Student: The target is the C-terminal domain of a gammaproteobacterial TonB-like protein, and the binder is an antibody Fv.

Target: MDNYLSRLHRHLSEHFKYPRRAKRRNIEGTPVVEFELDRNGKLISSNLSGSSDERLLDEAALAFIKESEPMPPVPDSMKGDRFSYTIPIRYELK

Starting Fv: VH: EVQLVESGGGLVKPGGSLKLSCAASGFTIKKFRISWVRQSPEKRLEWVATIRRTGDKSYYPDSVKGRFTISRDNAKNTLYLQMSSLRSDDTAIYYCTRDEKGANGFLYWGQGTILTVSS VL: DIVVTQSPKFMSTSAGDRVSITCKARQDLFGFSNWYQQKPGQSPKLLIYRATSRATGVPDRFTGSGSGTDFTLTISSVQSEDVADYFCQQGLVNRATFGAGTKLELK

This is the structural model for those sequences.
């Protein structure tokens, strides 16, 4: 039984882009973003809750969350008006 | 060969101030994220400060925010923790630690310096 | 803050026994769970990082496992030098938090 979090992760993975400057310089890291959504998937707020110690990646992660808007709508089965998530954004080169 | 040596602990009355030092050797502090972690007499561990590798941001829990300031002196390869408005529940062993990128944990620890806040 | 709850608080065991210590978080840590050992009179020492990886020099009898919100440190055959306090720590966010600790003693 898949849940909203799975749909949210799939949505985010479809929008994910590695910043060209970071990729060129082989910069890796995992900034962590905390954000809130309304029931329609609209972004209420976001902030960097975990720094990668790479300003380029930290800024990219915040922009990525904002640019992924709108998120999938929150299903009626989930109660409330505000939905908070904390998600690591992995910038890893293969 | 990586070493962190804390100093500057002591006995302070409530409301007082004290500055701790952490002398680093075997690495250059400006290349790493460095933290202070304290341990209460009941052995509870609490993170209390982090300075980012770039030195442009510092982070604190609500328990010490506004009262503690982490800083560094790259020329002396030394970190500091300035503490003010001290309370009895700040009594602890204070450890200087080096965060490890990728682990988000505390790999290198000093031996600690003791702060006692008492009337 | 991300609360992590550690159990048990105290464990008395015999040499050679297999023991496990658990750490539960209120939210998914995405594998950012670390374990520390603190022997009497010493500073904490990192044992396990990112849930399963042993730090350099840590004996094979120490194993980390788990995912999501539930993490476990297992000692497969307790030795006398393993008498210590053990702490879990979440490293997902800048505001690191620790479990309350587990005291391991030998009978």
């Amino acid at each position: 039984m898949d849940n909203y979090l799975s749909r949210l992760h799939r949505h985010l993975s479809e929008h994910f882009k590695y910043p060209r400057r970071a990729k060129r310089r082989n910069i890796e890291g995992t900034p962590v973003v905390e954000f809130e959504l309304d029931r329609n998937g609209k972004l209420i707020s976001s902030n960097l809750s975990g720094s990668s110690d790479e300003r380029l990646l930290d800024e990219a992660a915040l922009a990525f969350i904002k640019e992924s808007e709108p998120m999938p709508p929150v299903p009626d089965s989930m109660k409330g008006d505000r939905f908070s998530y904390t998600i690591p954004i992995r910038y890893e080169l293969k | 060969e990586v070493q962190l040596v804390e100093s500057g602990g002591g006995l302070v009355k409530p409301g007082g101030s004290l500055k701790l030092s952490c002398a680093a050797s075997g690495f250059t502090i400006k290349k790493f994220r460095i933290s202070w972690v304290r341990q209460s007499p009941e052995k509870r561990l609490e993170w209390v400060a982090t300075i980012r590798r770039t030195g442009d941001k510092s982070y604190y829990p609500d328990s010490v925010k506004g009262r503690f300031t982490i800083s560094r002196d790259n020329a002396k390869n030394t970190l500091y923790l300035q503490m003010s408005s001290l309370r009895s529940d700040d009594t602890a062993i204070y450890y200087c630690t080096r965060d490890e990128k990728g682990a988000n944990g505390f790999l290198y620890w000093g031996q600690g310096t003791i702060l006692t806040v008492s009337s | 803050d991300i609360v992590v709850t550690q159990s048990p608080k105290f464990m008395s065991t015999s040499a050679g026994d297999r023991v496990s210590i658990t750490c539960k978080a209120r939210q998914d840590l995405f594998g950012f769970s670390n374990w520390y050992q603190q022997k009497p009179g010493q500073s904490p020492k990192l044992l396990i990082y990112r849930a399963t990886s042993r730090a350099t020099g840590v004996p094979d009898r120490f194993t980390g496992s788990g995912s999501g919100t539930d993490f476990t440190l297992t000692i497969s055959s307790v030795q006398s030098e393993d008498v210590a306090d053990y702490f879990c720590q979440q490293g997902l966010v800048n505001r690191a938090t620790f479990g309350a600790g587990t005291k391991l003693e030998l009978k």

Where is the site?

Tutor: It spans target strand residues Val32, Ser49, Pro88 and Arg90, helical His9, and the loop bearing Ser51 and Asp53. Numbering is sequential along each chain, antibody included. All structures and binding changes here come from computation rather than experiment.

Student: Each mutant is compared with the parent, the best design so far. What does light-chain F30Y/L92I do?

Tutor: It is predicted to diminish binding. In the parent, light-chain Phe30 lies against target His9 and Pro88, and light-chain Leu92 against target Val32 and Pro88. The mutant cannot be placed reliably, so the cause is unclear.

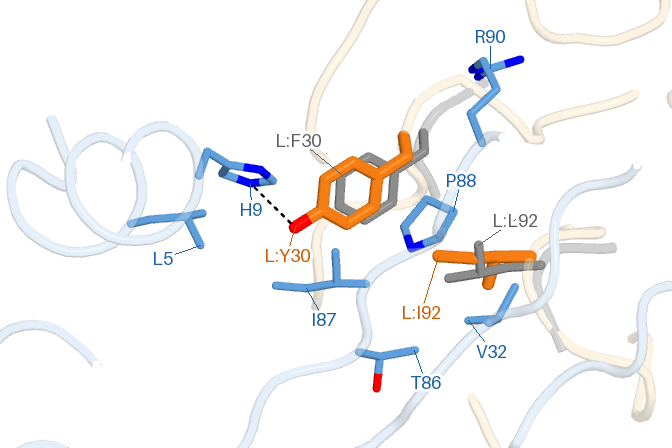
Light-chain F30Y/L92I, with old side chains gray, new ones orange, and target residues including His9, Val32 and Pro88 blue. Throughout, dashed lines are the polar contacts of just the one model drawn; the description keeps to bonds found in a majority of the models.

Student: And light-chain F32L/L92Y?

Tutor: It scores far below the parent, with no dependable pose. Light-chain Phe32 only grazes the target, so one suspect is tyrosine at 92, perhaps too bulky beside target Val32 and Pro88.

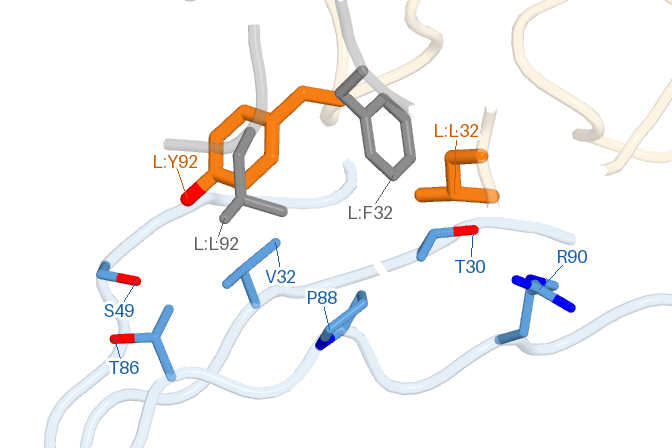
Light-chain F32L/L92Y near target Thr30, Val32 and Pro88.

Student: What about heavy-chain R52H/K101T?

Tutor: That is computed to be strongly unfavorable. The parent's arginine hydrogen-bonds to target Ser51 and forms a salt bridge with Asp58, while its lysine pairs with target Glu54. The new arrangement is uncertain, but shorter, largely uncharged side chains probably serve this acidic patch poorly.

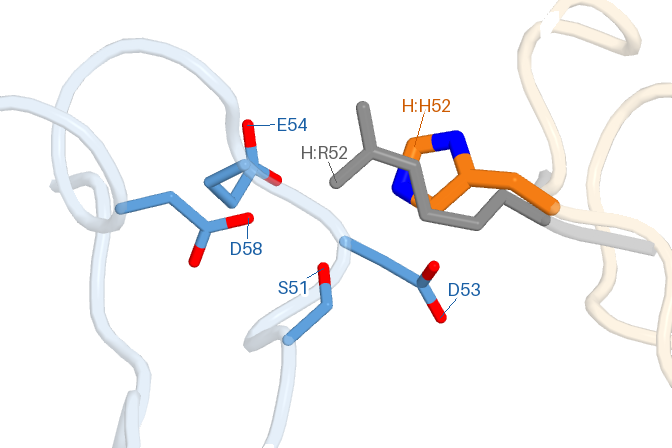
Heavy-chain R52H laid onto the parent's pose, near target Ser51 and Asp58.

Student: Heavy-chain R53V with light-chain F30W?

Tutor: By the model, it is much less likely to bind, and no clear pose emerges. Valine cannot keep the arginine's salt bridge to target Glu54, and tryptophan may crowd target His9 and Pro88.

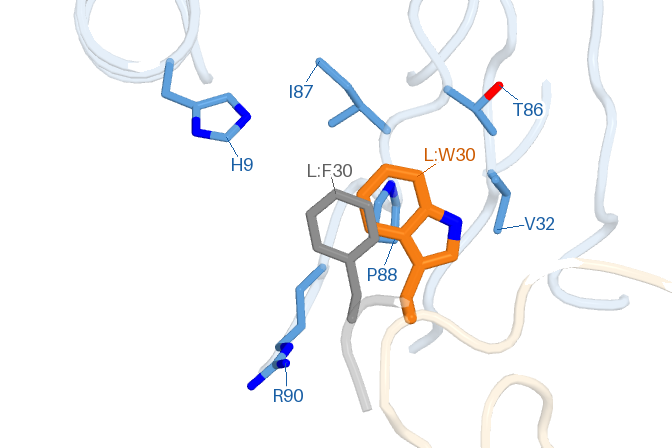
Light-chain F30W near target His9 and Pro88.

Student: How does heavy-chain R33K with light-chain F30I/N94S fare?

Tutor: It is predicted to be highly deleterious. The parent's heavy-chain Arg33 pairs with target Asp53 and hydrogen-bonds to the Ser51 backbone, while light-chain Asn94 bonds to the target backbone at Ser49 and Ser51. The substitutions may disturb this network and also remove an aromatic ring, though the mutant's placement is unresolved.

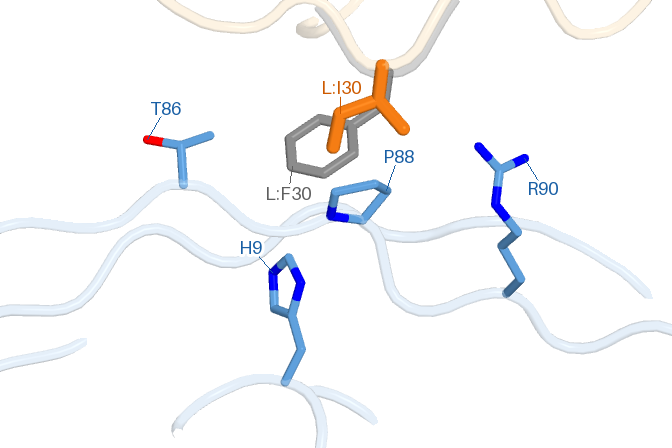
Light-chain F30I superimposed on the parent's pose, near target His9 and Pro88.

Student: Heavy-chain R52Y with light-chain V93N?

Tutor: This scores far below the parent. Tyrosine lacks the charge that pairs with target Asp58, and asparagine puts a polar group where valine rests on target Ser49. Without a trustworthy pose, either could be responsible.

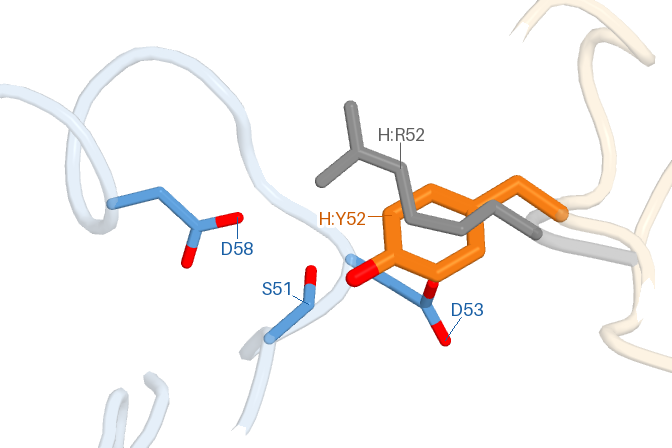
Heavy-chain R52Y laid onto the parent's pose, near target Ser51 and Asp58.

Student: And heavy-chain K101L with light-chain L92N/N94F?

Tutor: They are predicted to diminish binding sharply, leaving the pose uncertain. The charge facing target Glu54 disappears, a polar side chain replaces the leucine on target Val32 and Pro88, and phenylalanine may obstruct the close approach to target Gly50.

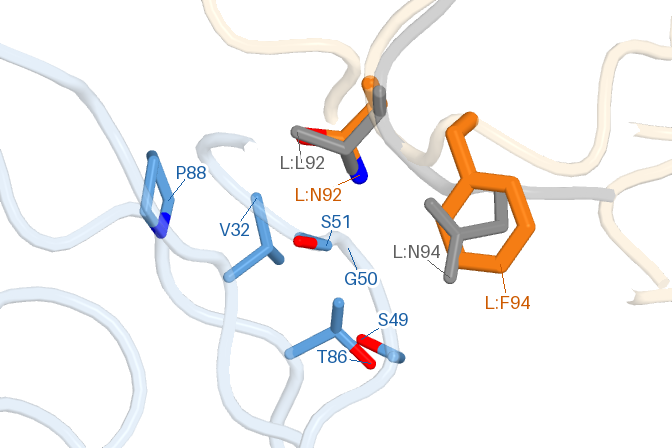
Light-chain L92N/N94F superimposed on the parent's pose, near target Val32, Gly50 and Pro88.

Student: What about light-chain F30Y/N94D?

Tutor: It is predicted to boost binding greatly and becomes the parent. Tyrosine keeps the ring against target His9 and Pro88, touches Ile87 and hydrogen-bonds to His9, though the backbone bond to target Arg90 goes. Aspartate preserves the backbone pairing with target Ser49 and the bond to Ser51. F30Y also appears in the unfavorable F30Y/L92I, so the accompanying substitution evidently matters.

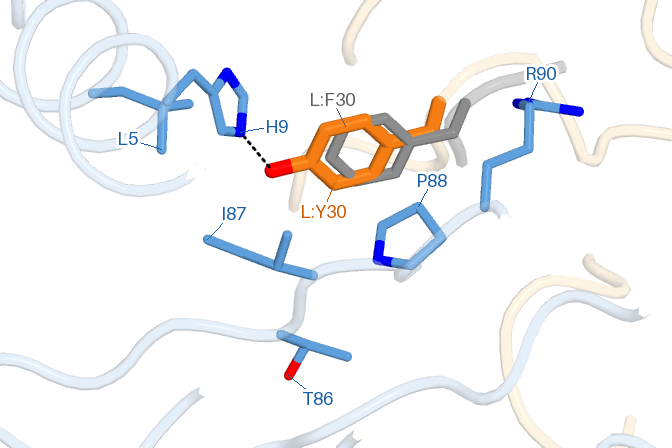
Light-chain F30Y near target His9, Ile87 and Pro88.

Student: Heavy-chain I34M/G102K?

Tutor: It is predicted to be neutral, so the parent stays. Neither position holds a lasting target contact before or after.

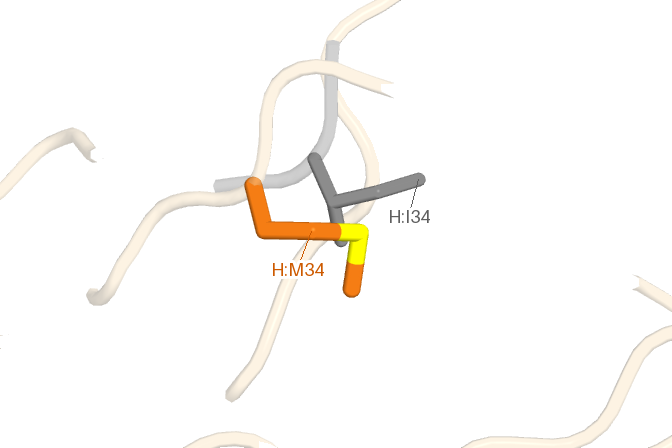
Heavy-chain I34M, with no target residue close enough to draw.

Student: Heavy-chain R53K with light-chain G31E?

Tutor: This scores above the parent and replaces it. The lysine still rests on target Asp53 but loses arginine's hydrogen bond there and its salt bridge to Glu54. The glutamate pairs with target Arg90, where glycine offers no contact, which may outweigh those losses.

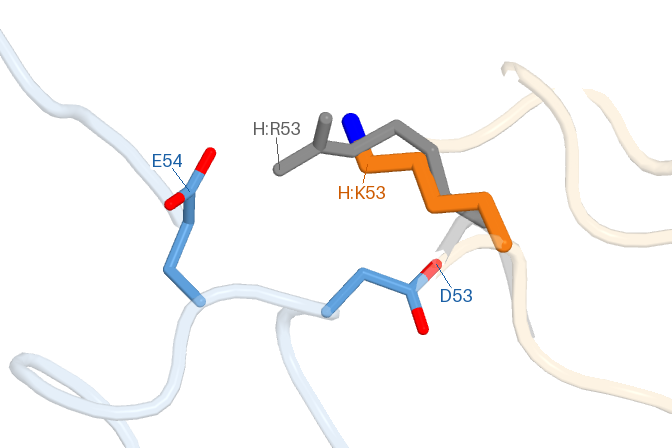
Heavy-chain R53K near target Asp53 and Glu54.

Student: How about light-chain Y30V/L92E/D94T?

Tutor: It is computed to be very unfavorable, with no reliable placement. Valine cannot hydrogen-bond to target His9 as tyrosine does, and glutamate brings charge to the nonpolar patch around target Val32 and Pro88. Threonine may also disturb the bond to target Ser51.

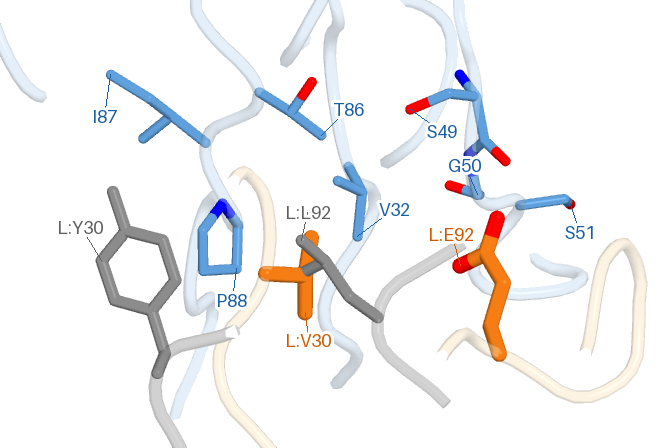
Light-chain Y30V/L92E laid onto the parent's pose, near target Val32, Thr86 and Pro88.

Student: Heavy-chain K53I with light-chain E31I/F32V?

Tutor: The model makes it far less likely to bind, and the pose changes. Heavy-chain Ile53 still touches target Asp53, but the light chain loses its Glu31 salt bridge to target Arg90 and its Phe32 contact with target Pro88. Its Ile31 instead meets target Ser46, while its Val32 merely brushes target Asn47 and Leu48.

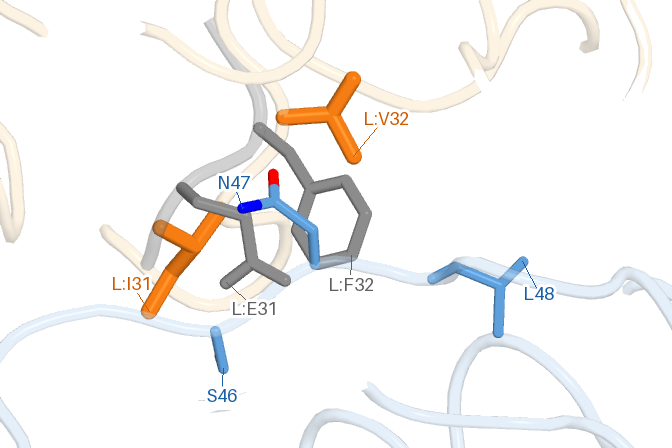
Light-chain E31I/F32V near target Ser46, Asn47 and Leu48, with the parent laid onto the new pose.

Student: And heavy-chain G102K/A103K with light-chain S33V?

Tutor: The combination is predicted to be beneficial and is carried forward. None of these positions steadily touches the target in the parent. Now heavy-chain Lys102 pairs with target Glu28 and heavy-chain Lys103 lies against target Thr30, while light-chain Val33 stays out of contact. The lysines plausibly extend the interface, although G102K is neutral alongside I34M and cannot take sole credit.

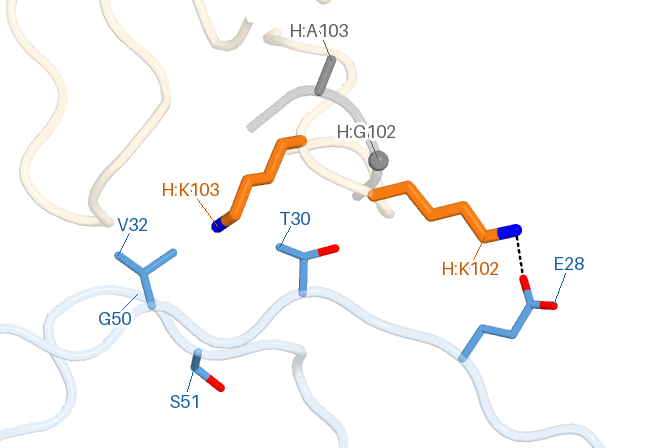
Heavy-chain G102K/A103K near target Glu28 and Thr30.

Student: What does heavy-chain T54W/K103H do?

Tutor: It scores about level with the parent, which is kept. Tryptophan gains contacts with target Asp53, Glu54 and Arg55, and heavy-chain Lys53 and Lys101 add contacts with target Asp53. However, histidine loses touch with target Thr30, and heavy-chain Arg52 sits near the like-charged target Arg55. These effects may cancel.

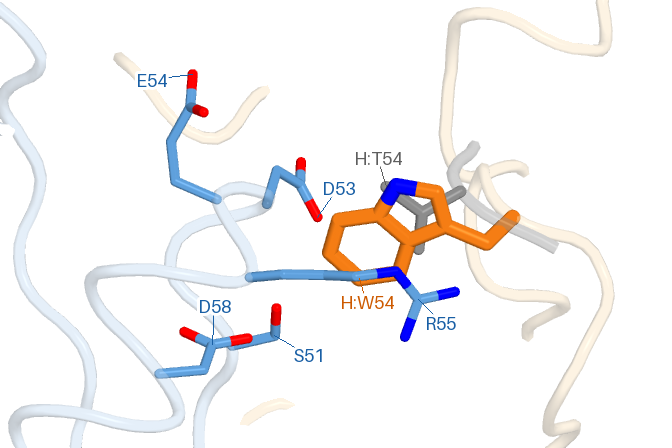
Heavy-chain T54W near target Asp53, Glu54 and Arg55.

Student: Heavy-chain R33P/T54G with light-chain E31M?

Tutor: That is predicted to be severely deleterious, and its pose is doubtful. Heavy-chain Thr54 has no stable contact to lose, so likelier causes are the removed salt bridges to target Asp53 and Arg90, or proline distorting the backbone.

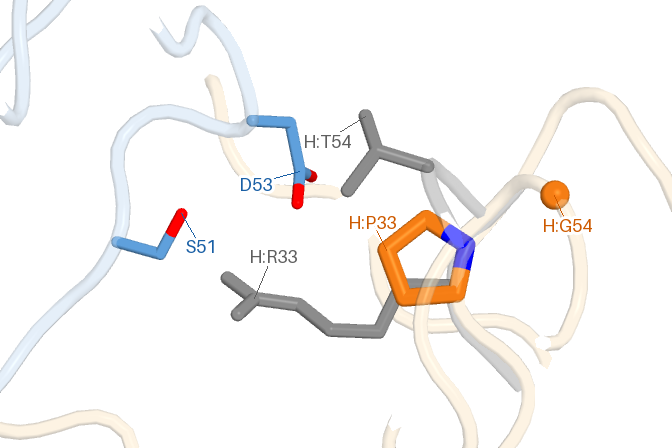
Heavy-chain R33P/T54G superimposed on the parent's pose, near target Ser51 and Asp53.

Student: Heavy-chain K103R with light-chain Y30A?

Tutor: It scores below the parent. Arginine gains hydrogen bonds to the target backbone at Thr30, Gly50 and Ser51, but alanine loses target His9 and scarcely reaches Pro88. Losing the tyrosine probably costs more than those bonds return.

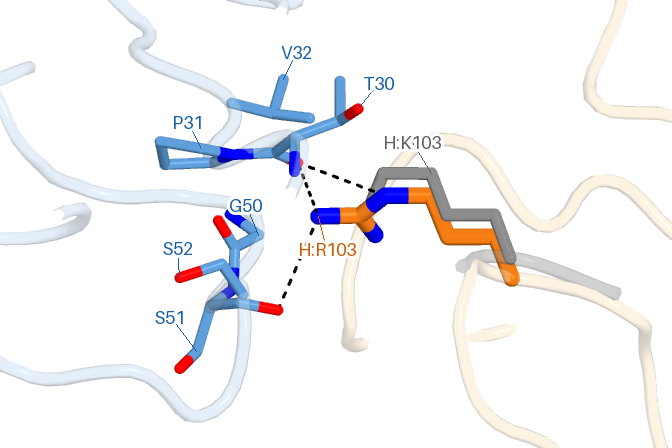
Heavy-chain K103R near target Thr30, Gly50 and Ser51.

Student: Which design is best overall?

Tutor: The one carrying heavy-chain R53K/G102K/A103K and light-chain F30Y/G31E/S33V/N94D. It scores far above the start, with a confidently predicted interface.

Its sequence: VH: EVQLVESGGGLVKPGGSLKLSCAASGFTIKKFRISWVRQSPEKRLEWVATIRKTGDKSYYPDSVKGRFTISRDNAKNTLYLQMSSLRSDDTAIYYCTRDEKKKNGFLYWGQGTILTVSS VL: DIVVTQSPKFMSTSAGDRVSITCKARQDLYEFVNWYQQKPGQSPKLLIYRATSRATGVPDRFTGSGSGTDFTLTISSVQSEDVADYFCQQGLVDRATFGAGTKLELK

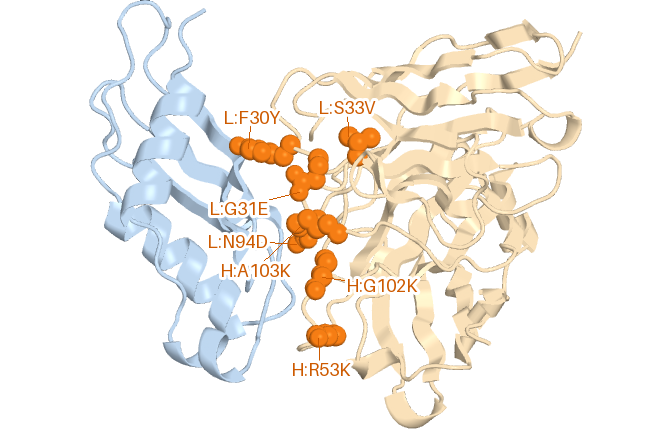
The final complex, with the target pale blue, the binder pale orange, and side chains differing from the start as orange spheres.

Student: So what does this target want from a binder?

Tutor: On the light chain, the predictions favor tyrosine at 30 against target His9, with aromatic Phe32 and nonpolar Leu92 around target Pro88. They also favor glutamate at 31 facing target Arg90, and aspartate at 94, whose backbone pairs with target Ser49.

On the heavy chain, they favor positive side chains facing acids, such as Arg33 at target Asp53 and Lys102 at target Glu28, plus a long side chain at 103 reaching target Thr30.

Because the substitutions come in groups, each preference is an inference. Still, the predictions argue against stripping the heavy chain's basic residues, shrinking the light-chain rings at 30 and 32, or putting polar or bulky groups at light-chain 92.